The starting design was an antibody Fv modelled against a Halalkalicoccus protein containing a TrmB transcription regulator N-terminal domain. All structures and binding effects were computed, not measured.

Target sequence: MNSQQPIANQSEATVEPVPPSLDSSTSKLVYVYLSSSESATIDELHAALDVEKLTLYPILNTLMTANLVTQSEGRYSCQNHSICEMGS

Starting design: VH: QVQLLESGGGLVQPGGSLRLSCAASGFTSDLNFTSWVRQAPGKGLEWVSGIYSINGNTYYADSVKGRFTISRDNSKNTLYLQMNSLRAEDTAVYYCARHDFDFDSDSGSYYWGQGTLVTVSS VL: QSVLTQPPSASGTPGQRVTISCSGSSSNIGSDYVSWYQQLPGTAPKLLIYKNNNRPSGVPDRFSGSKSGTSASLAISGLQSEDEADYYCSAEGDSEPAEVFGGGTKLTVL

A model of the two together, with the target as the first chain:
């Protein structure tokens, strides 16, 4: 398997349970949007996706806790560009 | 069949403390953002504080930061507002307001309790 | 001192159409959904409109909402005596889950 996939560090503890907020259609939409964008504010996510901010906040928090998204001065962006570019 | 029931209001002197409770019953989902919203006598609505069920993140209006603490007890389906260093301007009916949401749809439901009166007076 | 500005009062006669305005800024109404609440005397507020123009189940279709830029409007057509109440608009601020309300409009049915 390692010969056919990107080299991960040699840790076997990389598979974390996916939180329910990551396994939803809305969370996938947020992740896909951010993977195709340089960055976005919550207002921009709200406008682009037509999703309530109250729903967006816990999704973004979960993505940041999972190290998939980072936030600087109110702008959210993918933390790992190679993972983000692989998400269609 | 859903219900929000506030309690714990009363008369307290300036500088005193009070803890409000909001008991939730009949809800089938626990994906919500629940707030305290207050209304001073003869005045409008003012949002005070809110908490997410899913991650416990809390938020406060500037007027109460450092004095009020929102919390929840999942085993009792109850929301709390600990109010310290009370002032006369905190006198109001305090409502529990719950916004249910769903990560798979953009529909939401809004519920309000009946309110509990807090009077801060010498 | 309310963040959103509403006229303090409005009035109409049964059968008329009444509108209640709500003015904000780019940091609230301009960047979020607007909700409207009805508060009958001596009762808790009740949601009337959400996401600018949607009615919850049980709200008559004579209530409608709209939003343009940094302003929103609640319209009540076919005014009835039971519509006499206080009406509040609300939106979130631009930085955190923090709701802001209008100062309220007392609607009198003559």
């Amino acid at each position: 398997m390692n010969s056919q996939q990107p080299i991960a560090n040699q840790s076997e503890a990389t598979v974390e349970p996916v939180p329910p907020s990551l396994d939803s259609s809305t969370s996938k939409l947020v992740y896909v949007y951010l993977s195709s964008s340089e960055s976005a504010t919550i207002d921009e996510l709200h406008a682009a996706l037509d999703v309530e901010k109250l729903t967006l906040y816990p999704i973004l928090n979960t993505l940041m806790t999972a190290n998939l998204v980072t936030q600087s001065e109110g702008r959210y962006s993918c933390q790992n560009h190679s993972i983000c570019e692989m998400g269609s | 069949q859903v219900q929000l029931l506030e309690s714990g209001g009363g008369l307290v002197q300036p500088g005193g403390s009070l803890r409000l409770s909001c008991a939730a019953s009949g809800f089938t989902s626990d994906l919500n953002f629940t707030s305290w919203v207050r209304q001073a006598p003869g005045k409008g609505l003012e949002w005070v504080s809110g908490i997410y069920s899913i991650n416990g993140n809390t938020y406060y209006a500037d007027s109460v930061k450092g004095r009020f603490t929102i919390s929840r007890d999942n085993s009792k389906n109850t929301l709390y507002l600990q109010m310290n260093s009370l002032r006369a301007e905190d006198t109001a009916v305090y409502y529990c307001a719950r916004h249910d949401f769903d990560f798979d749809s953009d529909s939401g439901s809004y519920y309000w309790g009946q309110g509990t009166l807090v009077t801060v007076s010498s | 001192q309310s963040v959103l500005t509403q006229p303090p009062s409005a009035s109409g006669t049964p059968g008329q159409r009444v509108t209640i305005s709500c003015s904000g800024s780019s940091s609230n109404i301009g960047s979020d959904y607007v909700s409207w609440y009805q508060q009958l005397p001596g009762t808790a507020p009740k949601l009337l409109i959400y996401k600018n123009n949607n009615r919850p189940s049980g709200v008559p279709d004579r209530f409608s909402g709209s939003k343009s830029g940094t302003s929103a409007s609640l319209a009540i057509s076919g005014l009835q005596s039971e519509d006499e109440a206080d009406y509040y608009c609300s939106a979130e601020g631009d930085s955190e889950p923090a709701e802001v309300f209008g100062g309220g409009t007392k609607l009198t049915v003559l």

Binder residues are marked HC (heavy chain) or LC (light chain) and numbered sequentially along each chain; unmarked residues belong to the target. Leu54 lay against HC Phe33, Tyr52 and His99 and LC Glu92 and Pro97. In CDR-H3, HC Phe103 nestled among the target's Ser21, Ser24, Thr55, Pro58 and Ile59, its backbone hydrogen-bonded to Thr26. CDR-L1 met Asp43, His46, Asp50, Glu52 and Lys53.

## Mutant 1

With HC Ile54Val and HC Asp104Ile, predicted engagement with the target was greatly impaired. HC Ile54 had only grazed the target, whereas HC Asp104 had hydrogen-bonded to Ser25. Isoleucine's side chain cannot do so, a plausible cost, but no reliable pose emerged to confirm it.

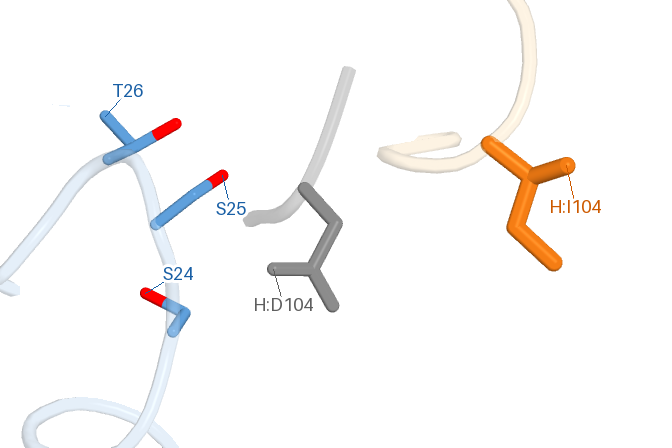
HC Asp104Ile laid onto the earlier pose, with the old side chain gray, the new one orange and target Ser24, Ser25 and Thr26 blue. Each close-up shows one of several predicted models, with close polar atoms joined by dashes; the text follows the consensus of the predictions, so the two can differ.

## Mutant 2

All told, the HC Phe33Thr and HC Phe103Asp variant was predicted to bind far more weakly. It could not be placed with confidence. Both rings had covered largely nonpolar surface, which small polar or charged groups probably suited poorly.

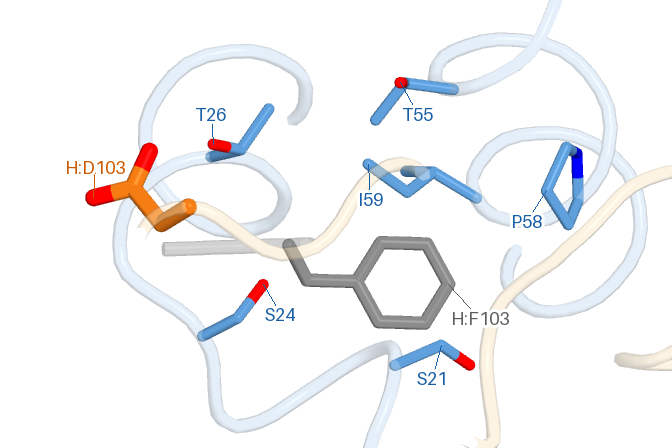
HC Phe103Asp laid onto the earlier pose, near target Thr26, Pro58 and Ile59.

## Mutant 3

Modelling placed HC Asp102Leu with LC Glu96Arg far below the working design, still the starting sequence. Previously, HC Asp102 had brushed Thr55 and LC Glu96 had bonded to Tyr57 through its backbone. These contacts did not explain the loss, and the new pose was uncertain.

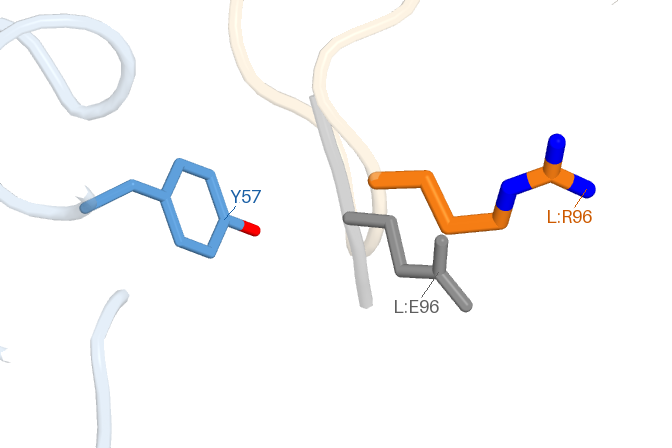
LC Glu96Arg beside target Tyr57.

## Mutant 4

When the binder took on HC Phe33Ile and HC Phe103Asn, expected engagement fell sharply. No dependable pose resulted. Isoleucine kept HC position 33 hydrophobic, but probably neither new side chain replaced the aromatic packing on Leu54 or around Pro58.

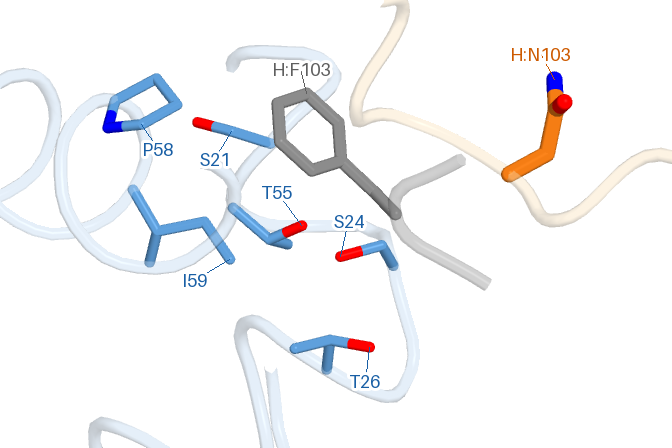
HC Phe103Asn near target Thr55, Pro58 and Ile59.

## Mutant 5

The HC Ile54Gln and LC Glu92Ala variant was computed to bind much more weakly. The glutamine gained a hydrogen bond to Thr62, but the alanine no longer reached Leu54, and HC Phe103 lost Ser21. The lost packing may have outweighed the new bond.

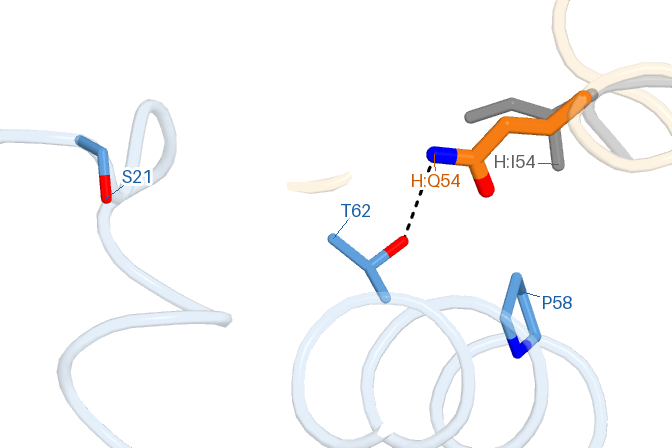
HC Ile54Gln with target Ser21, Pro58 and Thr62.

## Mutant 6

Prediction put HC Phe101Arg with LC Gly93Lys far beneath the working design. HC Phe101 had rested on Pro58, and LC Gly93 had lain near Lys53. A second lysine there might bring crowding and repulsion, although no trustworthy pose was available to check.

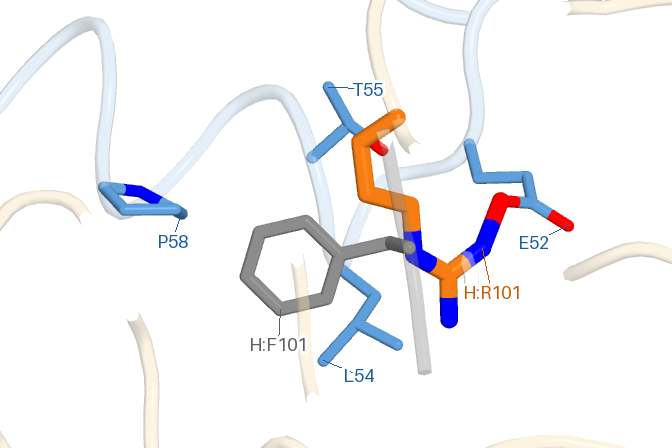
HC Phe101Arg with target Glu52, Leu54, Thr55 and Pro58.

## Mutant 7

With HC Asp106Asn and HC Ser107Asp, predicted engagement was enhanced. HC Asp106 had sat close to the similarly negative Asp50 and Glu52; neutral asparagine instead hydrogen-bonded to the Asp50 backbone. HC position 107 made no lasting contact before or after, so relief of repulsion was the likelier cause, though the swaps were not tested separately. Both entered the working design.

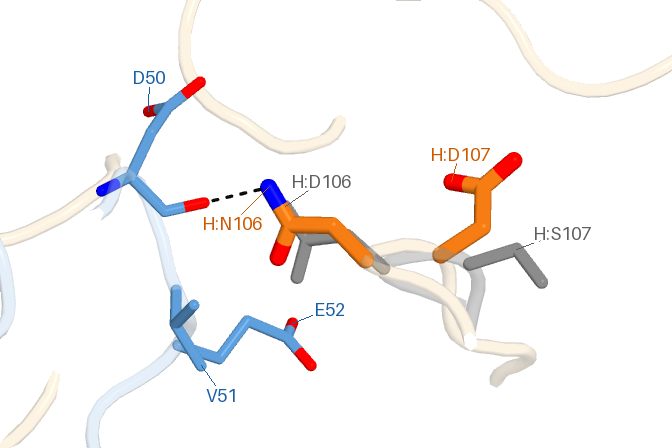
HC Asp106Asn and HC Ser107Asp with target Asp50, Val51 and Glu52.

## Mutant 8

Overall, the HC Tyr52Glu and HC Phe103Leu variant was expected to bind far more weakly. Glutamate gave up the tyrosine's bond to the Leu54 backbone and its packing against Leu54, Tyr57 and Pro58. Leucine kept the backbone bonds to Thr26 but covered only Ser24 and Ile59, suggesting that ring surface mattered.

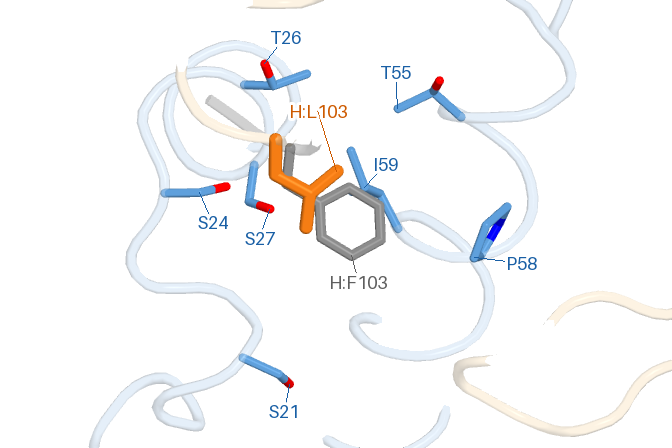
HC Phe103Leu near target Ser24, Thr26 and Ile59.

## Mutant 9

Modelling ranked LC Asp32Ser with LC Ala98Ser above the working design. LC Ser32 loosened its contact with Lys53, while LC Glu92 gained a hydrogen bond to that lysine's backbone and LC Gly93 bonded to it through its own. The smaller residue may have let CDR-L3 settle closer, although LC Ser98, without steady target contact, could have helped indirectly. Both swaps were carried forward.

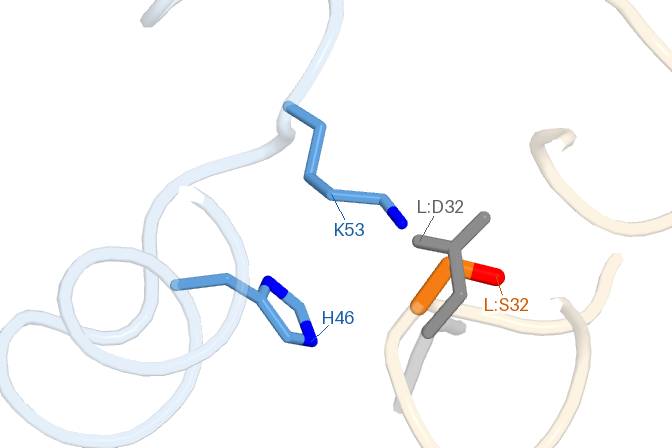
LC Asp32Ser beside target His46 and Lys53.

## Mutant 10

Once the binder carried HC Tyr52Phe and HC Asp104Gly, modelled engagement was impaired. Phenylalanine preserved the ring packing but, lacking a hydroxyl, lost the bond to the Leu54 backbone. Glycine left only a backbone bond to Ser25. Either polar loss could have contributed.

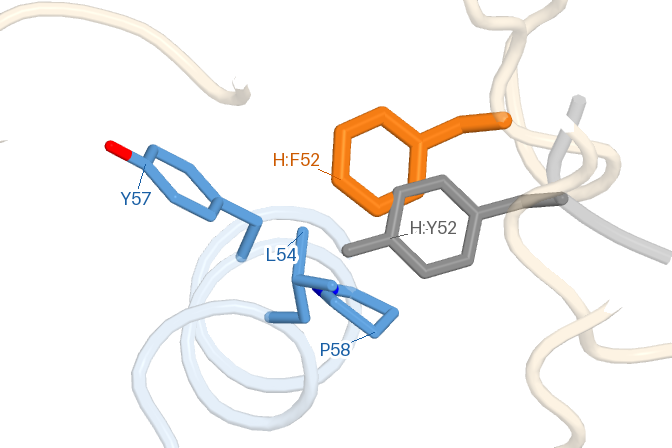
HC Tyr52Phe with target Leu54, Tyr57 and Pro58.

## Mutant 11

The HC His99Phe and HC Phe103Tyr variant was predicted to bind about as well as the working design, and was not kept. HC Phe99 lost the hydrogen bond to Glu52 but lay against it and Leu54. HC Tyr103 retained the Thr26 bonds and much of the packing, so similarly sized rings appeared tolerable.

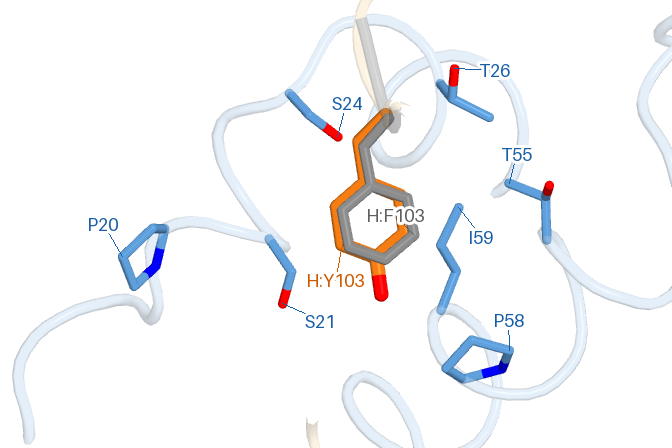
HC Phe103Tyr among target Ser21, Thr26, Thr55 and Ile59.

## Mutant 12

Computation placed HC Phe103Ile with HC Asn106Ile below the working design. Packing at HC position 103 shrank to Ser24 alone, and HC Ile106 let go of Asp50 and Val51. Hydrophobicity by itself seemed to replace neither the ring nor the amide.

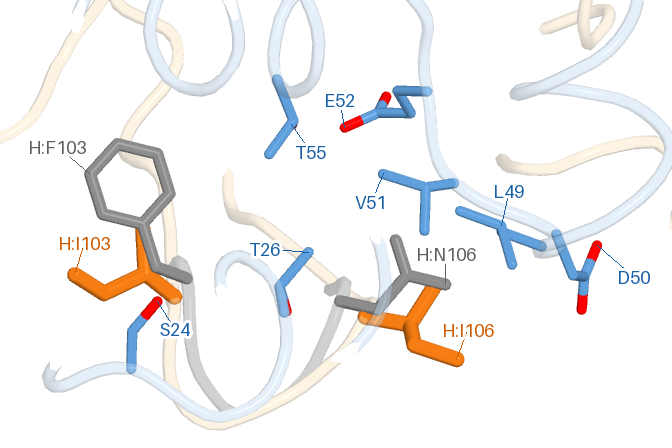
HC Phe103Ile and HC Asn106Ile with target Ser24, Thr26, Asp50 and Val51.

## Mutant 13

With HC Phe101Leu and LC Tyr33His, predicted engagement was roughly preserved. Histidine still met His46, Asp50 and Glu52 and hydrogen-bonded to Asp50, apparently filling most of the tyrosine's role. Leucine lost the Pro58 contact. Neither swap was adopted.

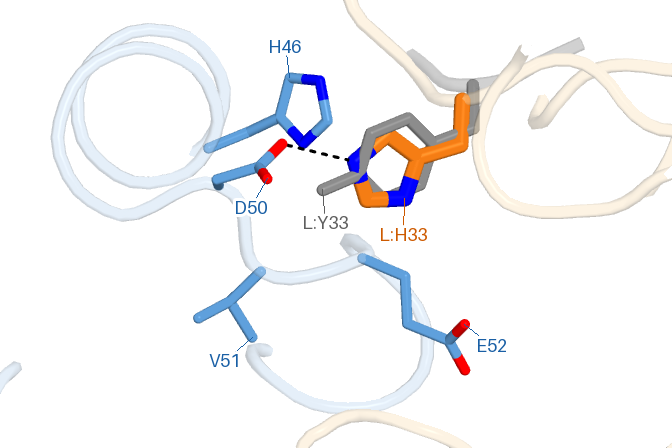
LC Tyr33His with target His46, Asp50 and Glu52.

## Mutant 14

All told, the LC Ser95Arg and LC Glu96Asp variant showed little change in computed binding. Both positions still bonded to Tyr57 through their backbones, which probably explained the tolerance. The working design stayed as it was.

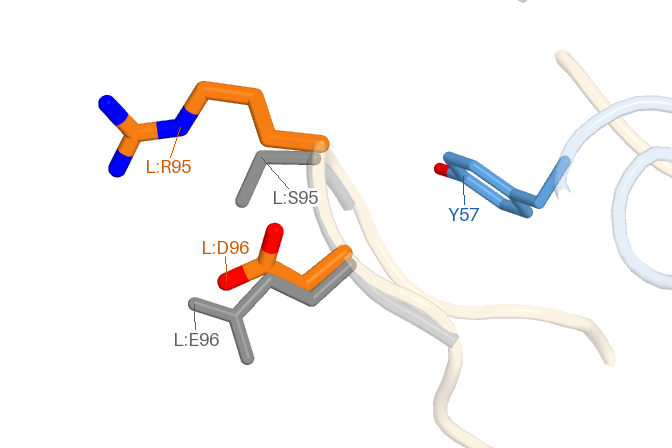
LC Ser95Arg and LC Glu96Asp beside target Tyr57.

## Mutant 15

Prediction ranked LC Glu92Tyr with LC Ser95Arg below the working design. Tyrosine leaned on Leu54 but forfeited the glutamate's bonds to the Lys53 and Leu54 backbones. The arginine kept its Tyr57 bond and had been tolerated in mutant 14, making the glutamate's removal the likelier cause.

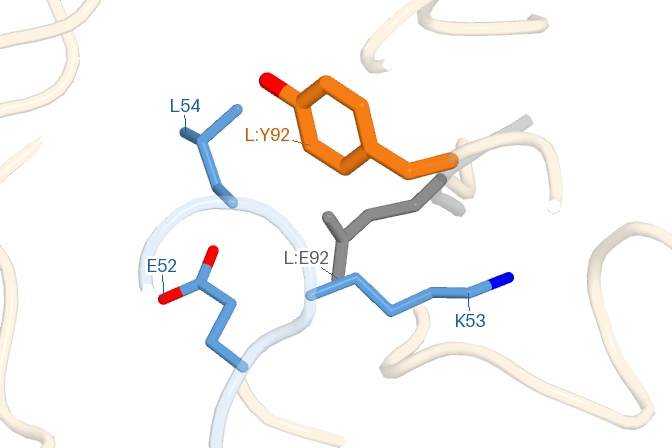
LC Glu92Tyr with target Glu52, Lys53 and Leu54.

## Mutant 16

When the binder took on HC Tyr52Gly and HC Phe103Trp, expected engagement was severely impaired. No convincing pose remained. Glycine removed the ring that had spanned Leu54, Tyr57 and Pro58, and tryptophan may have been too bulky, but their effects could not be separated.

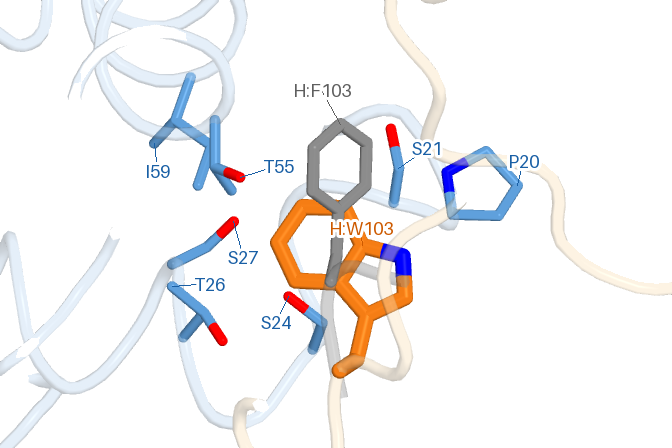
HC Phe103Trp near target Pro20, Ser21, Thr26 and Ile59.

## Mutant 17

The LC Gly93Val and LC Ser95Arg variant was modelled to bind more weakly. The arginine again held Tyr57 through its backbone, while valine lost the glycine's backbone bond to Lys53. A branched side chain may have disfavored the loop shape that this bond required.

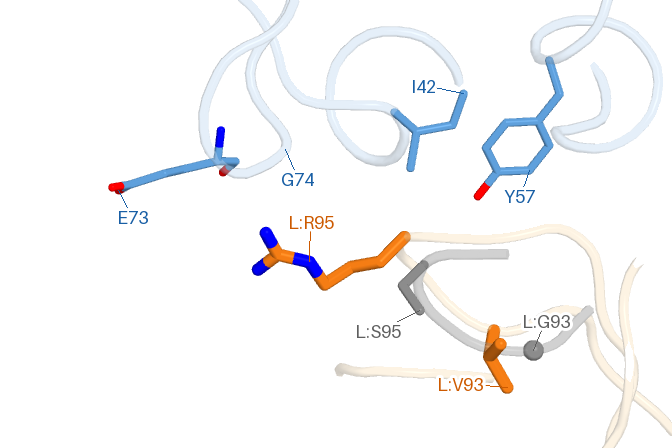
LC Gly93Val and LC Ser95Arg with target Ile42, Tyr57, Glu73 and Gly74.

## Mutant 18

Modelling put HC Phe33Pro with LC Glu92Val beneath the working design. Both new residues touched Leu54, but the glutamate's hydrogen bonds vanished, as did those from HC Tyr52 to Leu54 and HC His99 to Glu52. Added packing apparently did not compensate.

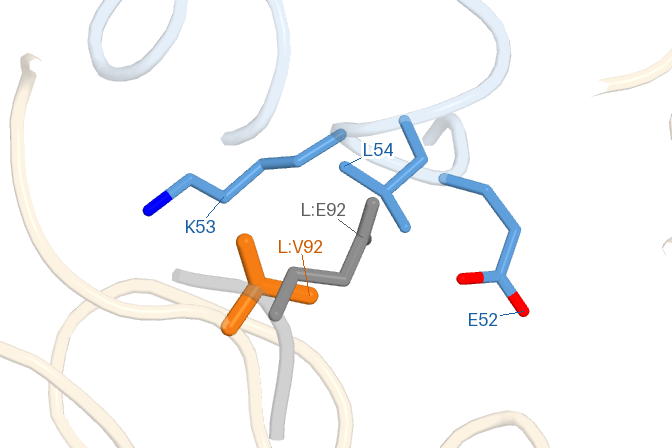
LC Glu92Val with target Glu52, Lys53 and Leu54.

## The resulting design

The best design in the predictions was mutant 9, which combined HC Asp106Asn, HC Ser107Asp, LC Asp32Ser and LC Ala98Ser. It ranked above the start and had a confidently modelled interface.

Final design: VH: QVQLLESGGGLVQPGGSLRLSCAASGFTSDLNFTSWVRQAPGKGLEWVSGIYSINGNTYYADSVKGRFTISRDNSKNTLYLQMNSLRAEDTAVYYCARHDFDFDSNDGSYYWGQGTLVTVSS VL: QSVLTQPPSASGTPGQRVTISCSGSSSNIGSSYVSWYQQLPGTAPKLLIYKNNNRPSGVPDRFSGSKSGTSASLAISGLQSEDEADYYCSAEGDSEPSEVFGGGTKLTVL

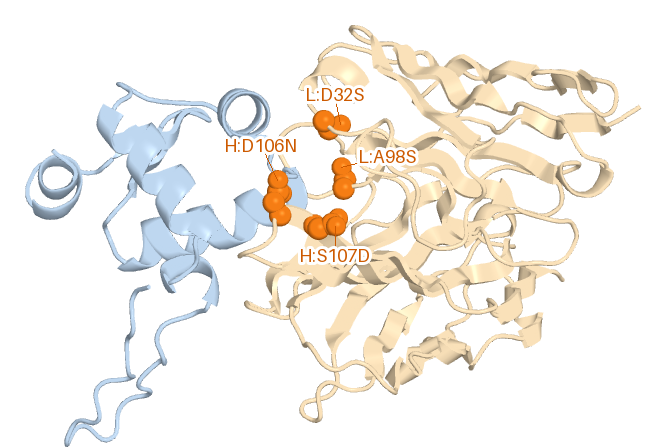
The whole final complex, with the target pale blue, the binder pale orange and side chains that differ from the start as orange spheres.

Because swaps came in pairs, the preferences of single positions remained inferences. The predictions favored aromatic cover of the target's nonpolar surface: HC Phe33 on Leu54, HC Tyr52 across Leu54, Tyr57 and Pro58 with its hydroxyl intact, and phenylalanine or tyrosine at HC position 103 against Thr55 and Ile59. Around this core they favored hydrogen bonding, from HC Asp104 to Ser25, from LC Glu92 to the Lys53 and Leu54 backbones, and from tyrosine or histidine at LC position 33 to Asp50. Small residues, LC Ser32 and LC Gly93, suited the surroundings of Lys53, and a neutral amide suited HC position 106.

The predictions argued against a negative charge at HC position 106 beside the target's Asp50 and Glu52, against bulk at LC position 93, and against trading the core rings for nonaromatic side chains or the carboxylates of HC Asp104 and LC Glu92 for hydrophobic ones.